# A nanobody against Roseburia adenosylcobinamide kinase

The starting design was a 117-residue nanobody modelled on adenosylcobinamide kinase from Roseburia. All structures and binding effects here were computed, and experiments might show something different.

Target sequence: MEGRLELVIGGRAQGKSAYVKKKYPNAVCLDEKDLTEDGRLPVGDQTQDIILWDHFHLCVRNWQQAGMTMDEMQDRIEAICRACRHLVIISDEVGNGIVPLQKGDRVYRDLVGNLLIGIASKAERVDRIICQIPQQIK

Starting nanobody: DVQLVESGGGVVQPGGSLRLSCVASGYTVSLNSNGWYRQAPGKEREKVAHILITGRTDYADSAKGRFTISRDESKNTVYLQMNSLRPEDTAAYYCRAANALRSKVYWGQGTLVTVSS

The predicted pose of the binder on its target:
Amino acid sequence: MEGRLELVIGGRAQGKSAYVKKKYPNAVCLDEKDLTEDGRLPVGDQTQDIILWDHFHLCVRNWQQAGMTMDEMQDRIEAICRACRHLVIISDEVGNGIVPLQKGDRVYRDLVGNLLIGIASKAERVDRIICQIPQQIK
Amino acid sequence: DVQLVESGGGVVQPGGSLRLSCVASGYTVSLNSNGWYRQAPGKEREKVAHILITGRTDYADSAKGRFTISRDESKNTVYLQMNSLRPEDTAAYYCRAANALRSKVYWGQGTLVTVSS
Repeated sequence: MEGRLELVIGGRAQGKSAYVKKKYPNAVCLDEKDLTEDGRLPVGDQTQDIILWDHFHLCVRNWQQAGMTMDEMQDRIEAICRACRHLVIISDEVGNGIVPLQKGDRVYRDLVGNLLIGIASKAERVDRIICQIPQQIK
Repeated sequence: DVQLVESGGGVVQPGGSLRLSCVASGYTVSLNSNGWYRQAPGKEREKVAHILITGRTDYADSAKGRFTISRDESKNTVYLQMNSLRPEDTAAYYCRAANALRSKVYWGQGTLVTVSS
């Protein structure tokens, strides 16, 4: 069975999480703290539940700070996508038109962008949230 | 507690072969990305090979065609088969594990490989 993948993006504080939780009120919600603290995404009933992966960009920051490589990150994202019947990834669009002065910040911005491009290409639906208003862009 | 212990290094003549082993404890090799890195004296540590959780492999250009990374789940071990060794392969070789769910990278202590006549 093919799993469903959705991506919800937007600027900081645009109401992305609230929009998705209203759309899927019974979904299991995870964020970067769940990954960091107990070292796992819920692997409960991935065949039945809708899984919300919130704060994806912060998870990527944690991966980058740990020294993970892009192929390792892409492979984990792919494995999670394959394991879930329905996954909704929620992420900030990192970057605001100001080029960061520090090399690490530029690397992080580019890393998040490249990973989101890959996710968007596989997602069946992509929404961008602007001031709590969703705009379907795929 | 995660521990990676490398073995199999040694001195070998050019053209020879070695098989490195990395025995893992405190994690399961099939649930993590694994790899081998190396560091020659005076140089930065560099990737040699990755075996990802999906089974996909990736090799540095210097290793392609000569080295093979694999894993054995029953022994919780990751291997690097090195064939057609050259003097420039002389380095300390380090096992690496990357756990995306814990956001952690682990390293072994290294095993020395010397390729010389």

Numbering runs sequentially along each chain, without an antibody scheme. The nanobody sat against the target helix carrying D71, E72, D75 and R76. Its CDR2 lay along that acidic face, with CDR1 alongside, while CDR3 formed a salt bridge from R96 to target E72 and reached toward target W63, M68 and the loop around G39.

## 1. R102Y

In CDR3, R102 only grazed target L35 and G39. With tyrosine there, predicted affinity decreased sharply. The ring lay against target E37, D38 and G39 and hydrogen-bonded to the G39 backbone, so the contacts did not explain the loss. Removing positive charge near an acidic loop may have mattered.

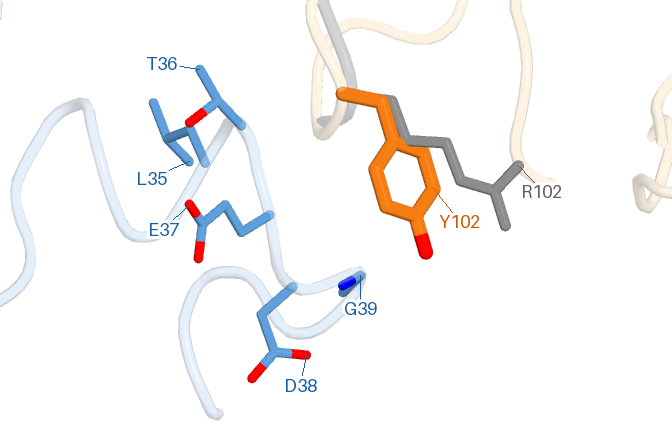
R102Y beside target L35 through G39, with the old side chain gray, the new one orange and target residues blue. Here and below, any dashes link polar atoms that lie close in one sampled model; the text goes by what most predictions agree on, which may be fewer bonds.

## 2. I53R and V105E

I53 in CDR2 touched target R76 and A79 and made a backbone hydrogen bond to D75, while V105 in CDR3 covered target G67 and M68. The mutant was a far poorer predicted binder. It could not be placed reliably; either new charge may have disrupted nonpolar packing.

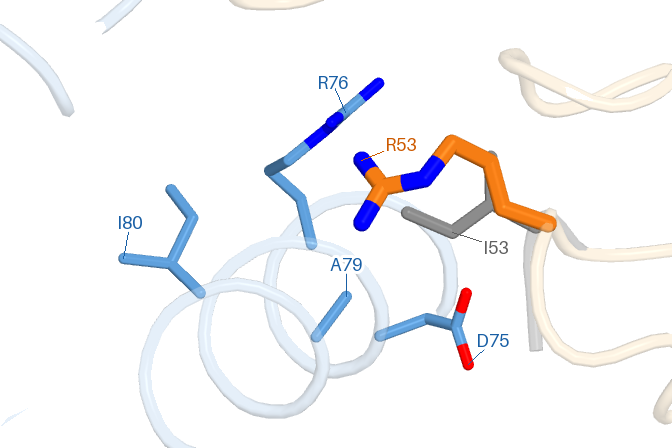
I53R laid onto the earlier pose, near target D75, R76 and A79.

## 3. N99L

N99 in CDR3 brushed target M68. Leucine was predicted to be advantageous, and this mutant became the running best. L99 itself scarcely reached target A66, suggesting an indirect effect. Binder N32 and S33 gained hydrogen bonds to target R76 and E72, respectively, although A100 let go of target W63.

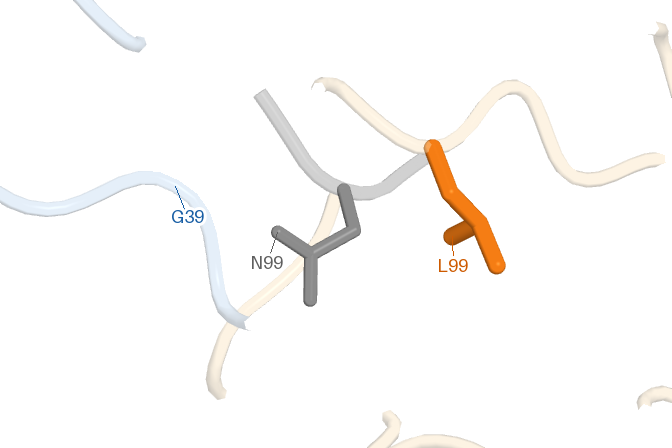
N99L with target G39.

## 4. A98R

In the running best, CDR3's A98 rested on target G67 and M68. Arginine made the modelled interaction much weaker. No dependable pose emerged, possibly because the long side chain lacked room.

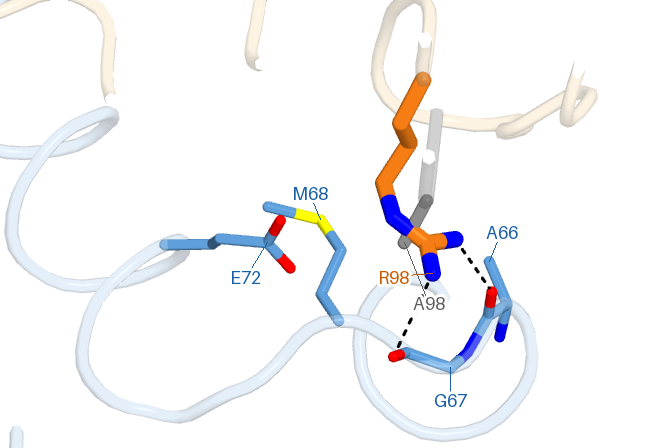
A98R near target G67, M68 and E72.

## 5. L52N and A100M

L52 in CDR2 lay across target D71, E72 and D75, and A100 in CDR3 touched target R76. Together the replacements were predicted to be very damaging. The pose was uncertain, leaving lost leucine packing and crowding by methionine both plausible.

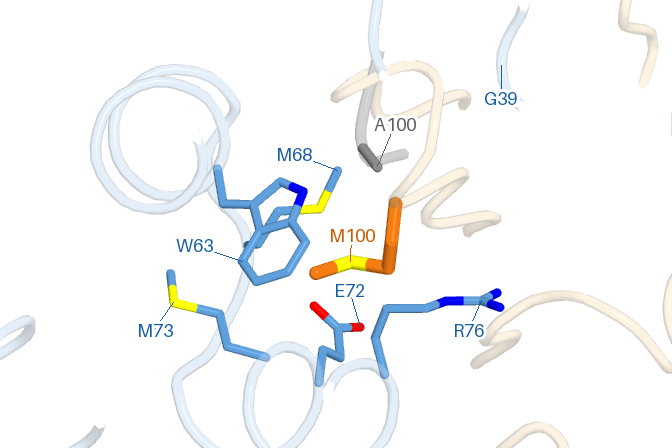
A100M among target W63, M68, M73 and R76.

## 6. L31D and A98L

CDR1's L31 leaned on target D38, and binder A98 on target G67 and M68. Predicted affinity fell steeply for this pair. With no trustworthy pose, I could only suspect repulsion between the aspartates or excess bulk at position 98.

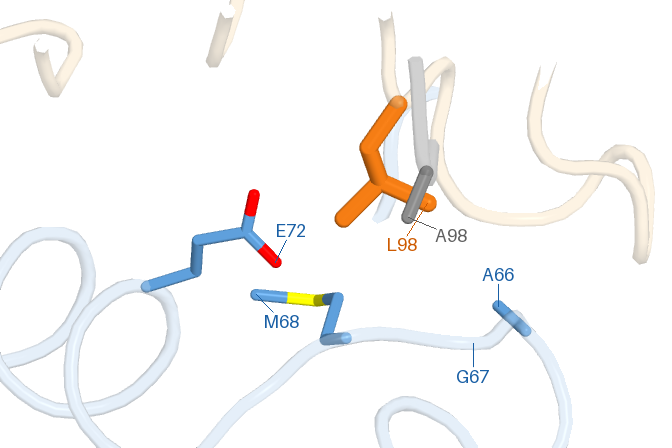
A98L beside target G67, M68 and E72.

## 7. H50Y and S103M

H50 in CDR2 touched target T69 and E72 and hydrogen-bonded to D71; S103 in CDR3 skimmed target Q65 and A66. The combination was predicted to weaken binding greatly. The nanobody shifted, with Y50 contacting only target D71 and M103 reaching target E32, L35, C59, N62 and W63. That new packing may not have compensated for the altered grip on the helix.

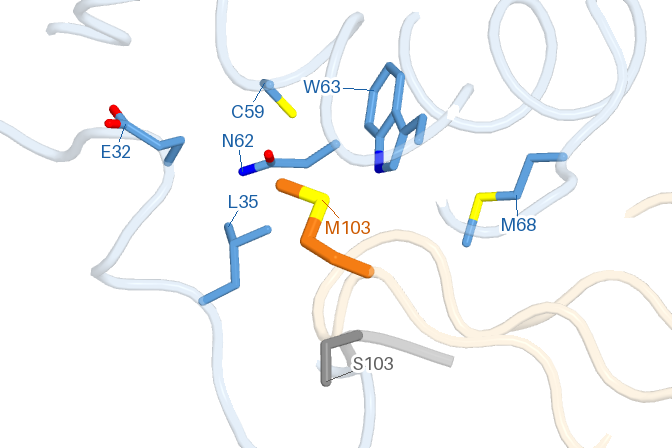
S103M near target L35, C59 and W63, with the old binder laid onto the new pose.

## 8. S33A and A100Y

S33 in CDR1 hydrogen-bonded to target E72, while binder A100 sat against target R76. The modelled interaction became far weaker, and no convincing arrangement was found. Either removing the serine hydroxyl or forcing a ring into alanine's space could have been responsible.

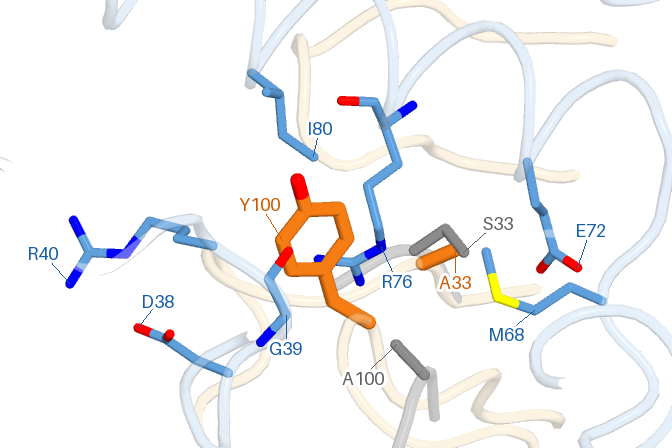
A100Y and S33A laid onto the earlier pose, near target M68, E72 and R76.

## 9. L31V

Binder L31 rested against target D38. Valine gave a poorer predicted binder, although it kept that contact and added a backbone hydrogen bond to target R76. The contacts offered no clear explanation.

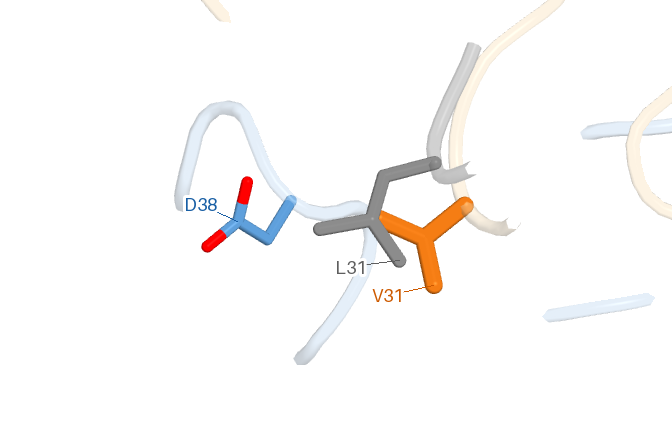
L31V next to target D38.

## 10. R56G and L101H

R56 in CDR2 formed a salt bridge with target D75, and L101 in CDR3 lay along target L35, T36 and E37. Predicted affinity increased, and both replacements joined N99L in the running best.

G56 made no lasting contact, while H101 kept leucine's neighbours. Binder S33 switched its hydrogen bond from target E72 to D75, H50 gained one to E72, and T54 lost one to D75. Histidine may have suited the polar loop, or glycine may have let CDR2 resettle; their effects were not separated.

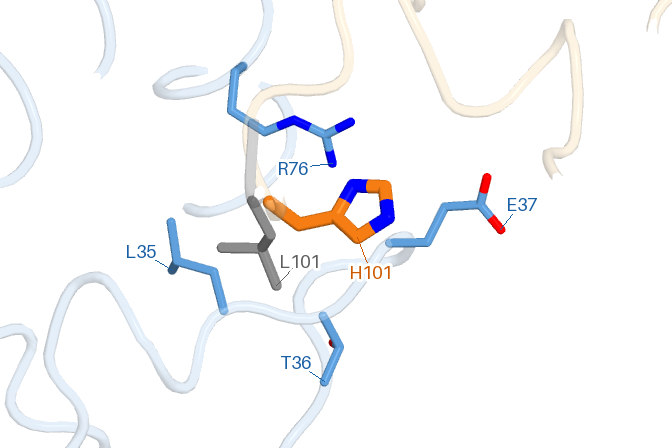
L101H along target L35, T36 and E37, with the old binder laid onto the new pose.

## 11. N32K and H50D

N32 in CDR1 hydrogen-bonded to target E37 and R76, as binder H50 did to target D71 and E72. Replacing both was predicted to be severely damaging. The binding geometry was unresolved, but aspartate beside those target carboxylates would probably be repelled, and lysine might not reproduce asparagine's bonds.

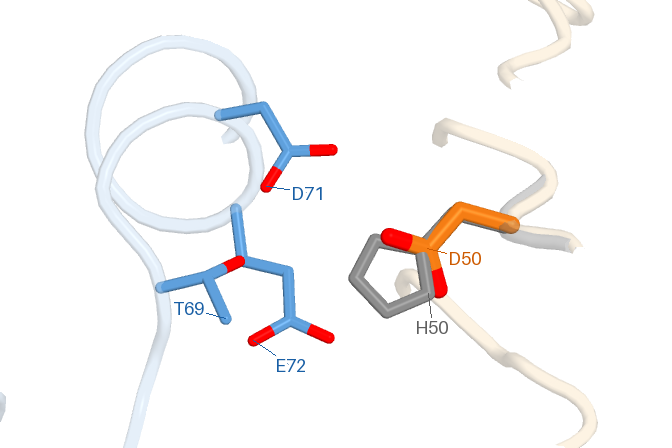
H50D laid onto the earlier pose, facing target T69, D71 and E72.

## 12. I53V and V105I

Binder I53 contacted target D75, R76 and A79, and V105 touched target M68. These replacements were predicted to be tolerated, with essentially no change, and were not carried forward. V53 kept only its backbone hydrogen bond to target D75, while I105 added contact with target G67. Small losses and gains may have cancelled.

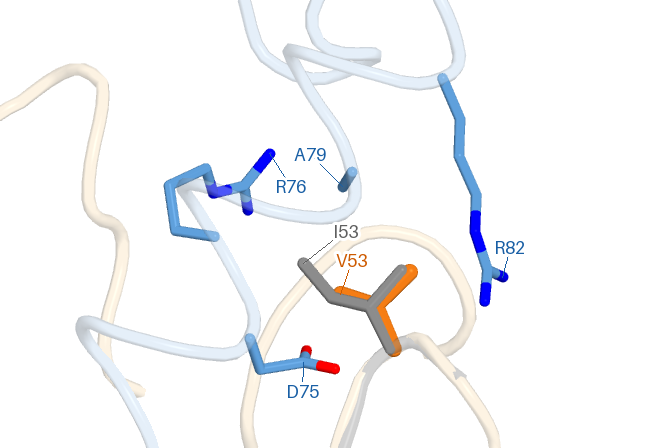
I53V near target D75, R76 and A79.

## 13. A98G

Binder A98 now sat against target E72. Removing its methyl group was predicted to weaken binding substantially. Glycine merely grazed target A66, and binder H50 and T54 lost hydrogen bonds to the helix. Alanine probably both filled a small space and restrained CDR3.

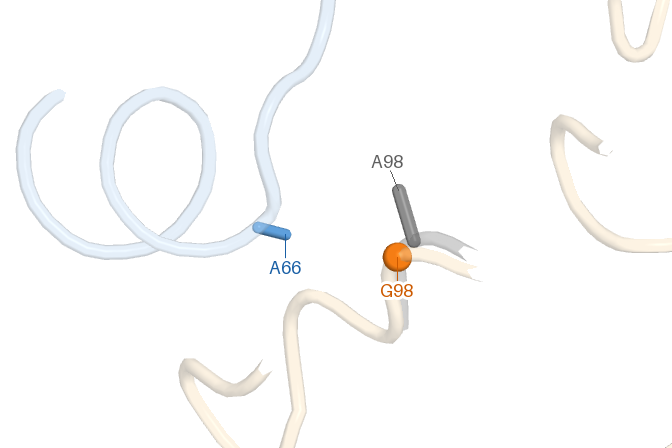
A98G near target A66, with the old binder laid onto the new pose.

## 14. L52K

Binder L52 spanned target D71 and D75. Despite those acidic neighbours, lysine produced a much poorer predicted binder. It touched target D75 without forming a salt bridge. Framework K47 gained one to target D71, but binder H50 lost its hydrogen bonds to D71 and E72, suggesting that leucine had helped position the histidine.

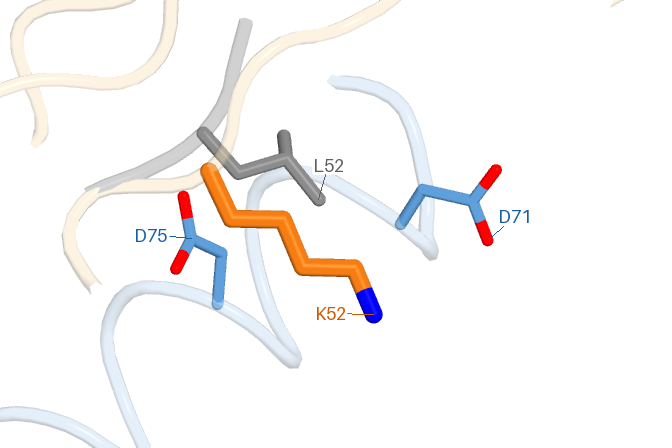
L52K beside target D71 and D75.

## 15. S33I and S103Y

Binder S33 touched target E72 and hydrogen-bonded to D75, while S103 met target N62. The modelled interaction weakened greatly, with no reliable placement. Isoleucine could not supply serine's side-chain hydrogen bond and may have crowded the helix, though this mutant alone could not assign blame.

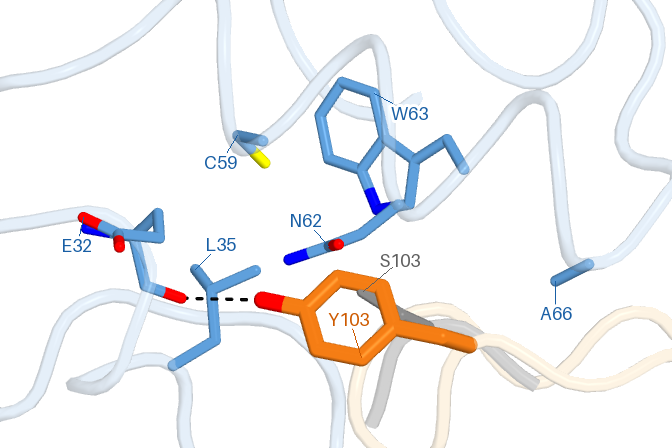
S103Y near target L35, C59, N62 and W63.

## 16. T54Y and H101I

The backbone of CDR2's T54 hydrogen-bonded to target D75, and binder H101 lined target L35, T36 and E37. Predicted affinity decreased. Y54 instead reached target E78, A79 and R82, while I101 touched target L35 and R76. The new packing apparently did not repay what was lost at D75 and along the loop.

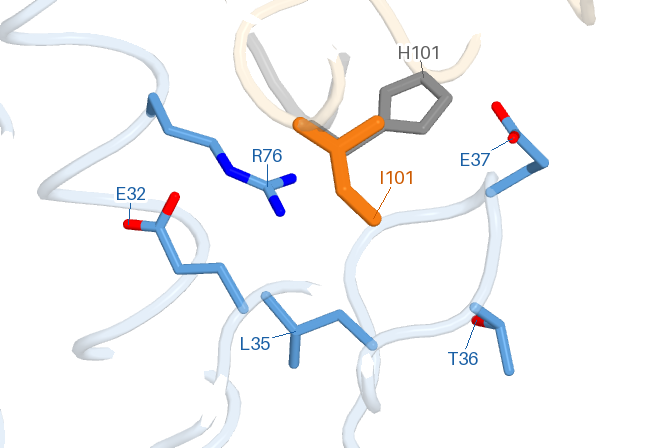
H101I with target L35, T36, E37 and R76.

## 17. A98N

Asparagine replaced the binder alanine lying against target E72. This was predicted to be highly damaging, and the pose was left in doubt. Together with the arginine and glycine results, it suggested a space closely fitted to a methyl group.

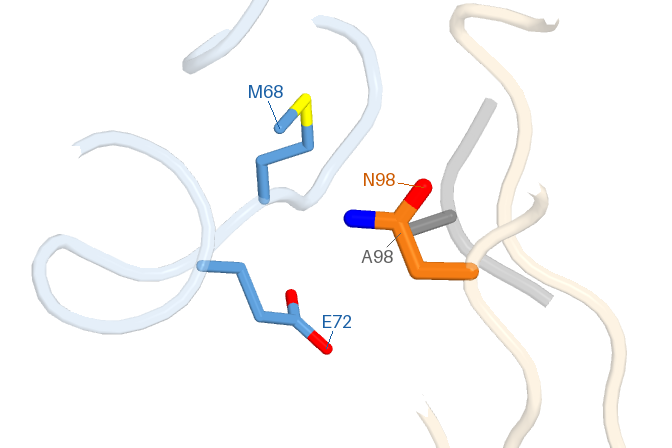
A98N beside target M68 and E72.

## 18. I53T and S103Y

Binder I53 lay against target D75, R76 and A79, and S103 against target N62. The pair was predicted to strengthen binding, and both were kept.

T53 retained the backbone hydrogen bond to target D75 and added a side-chain bond, although binder T54 lost its backbone bond there. Y103 settled against target E32, L35, C59, N62 and W63 and hydrogen-bonded to the E32 backbone. Either replacement could have supplied the gain, but tyrosine's presence here pointed to S33I as the likelier problem in mutant 15.

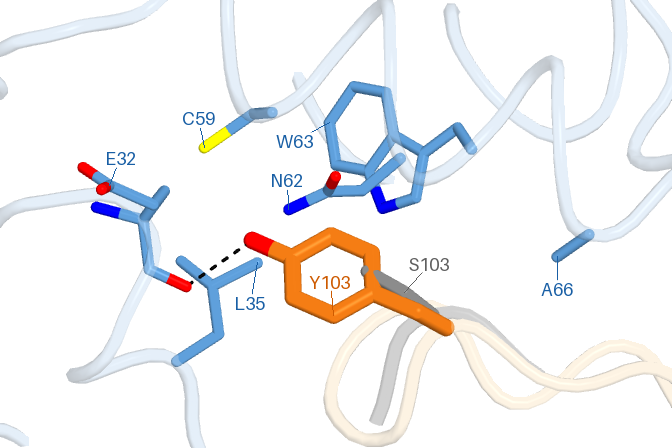
S103Y among target E32, L35, C59, N62 and W63.

## The final design and what the target wants

Mutant 18 was the best overall. Carrying I53T, R56G, N99L, L101H and S103Y, it was a far better predicted binder than the start, with a confidently modelled interface.

Final nanobody: DVQLVESGGGVVQPGGSLRLSCVASGYTVSLNSNGWYRQAPGKEREKVAHILTTGGTDYADSAKGRFTISRDESKNTVYLQMNSLRPEDTAAYYCRAALAHRYKVYWGQGTLVTVSS

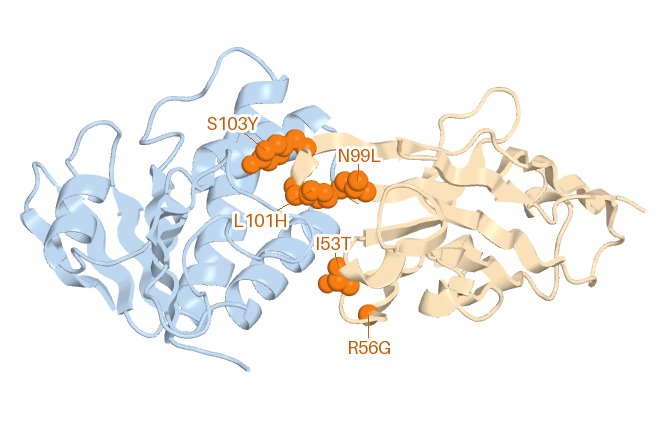
The final complex, with the target pale blue, the binder pale orange and the replaced side chains as orange spheres.

The predictions favored meeting the target's acidic D71, E72 and D75 with compact hydrogen-bonding side chains at binder S33, H50 and T53, supported by L52 packing and the R96 salt bridge. At binder position 98, alanine beat everything tried. Along the target loop from L35 to D38, the favored design used L31, N32 and H101, while Y103 covered the partly hydrophobic patch around target W63. Leucine was preferred to asparagine at binder position 99 despite little direct contact, and was the only retained replacement tested alone.

The predictions argued against resizing binder A98, shortening L31, exchanging R102 for tyrosine, or putting lysine at 52 merely because acids lay nearby. Less certainly, since the evidence came from paired replacements, they favored keeping A100 small and leaving S33 and H50 intact.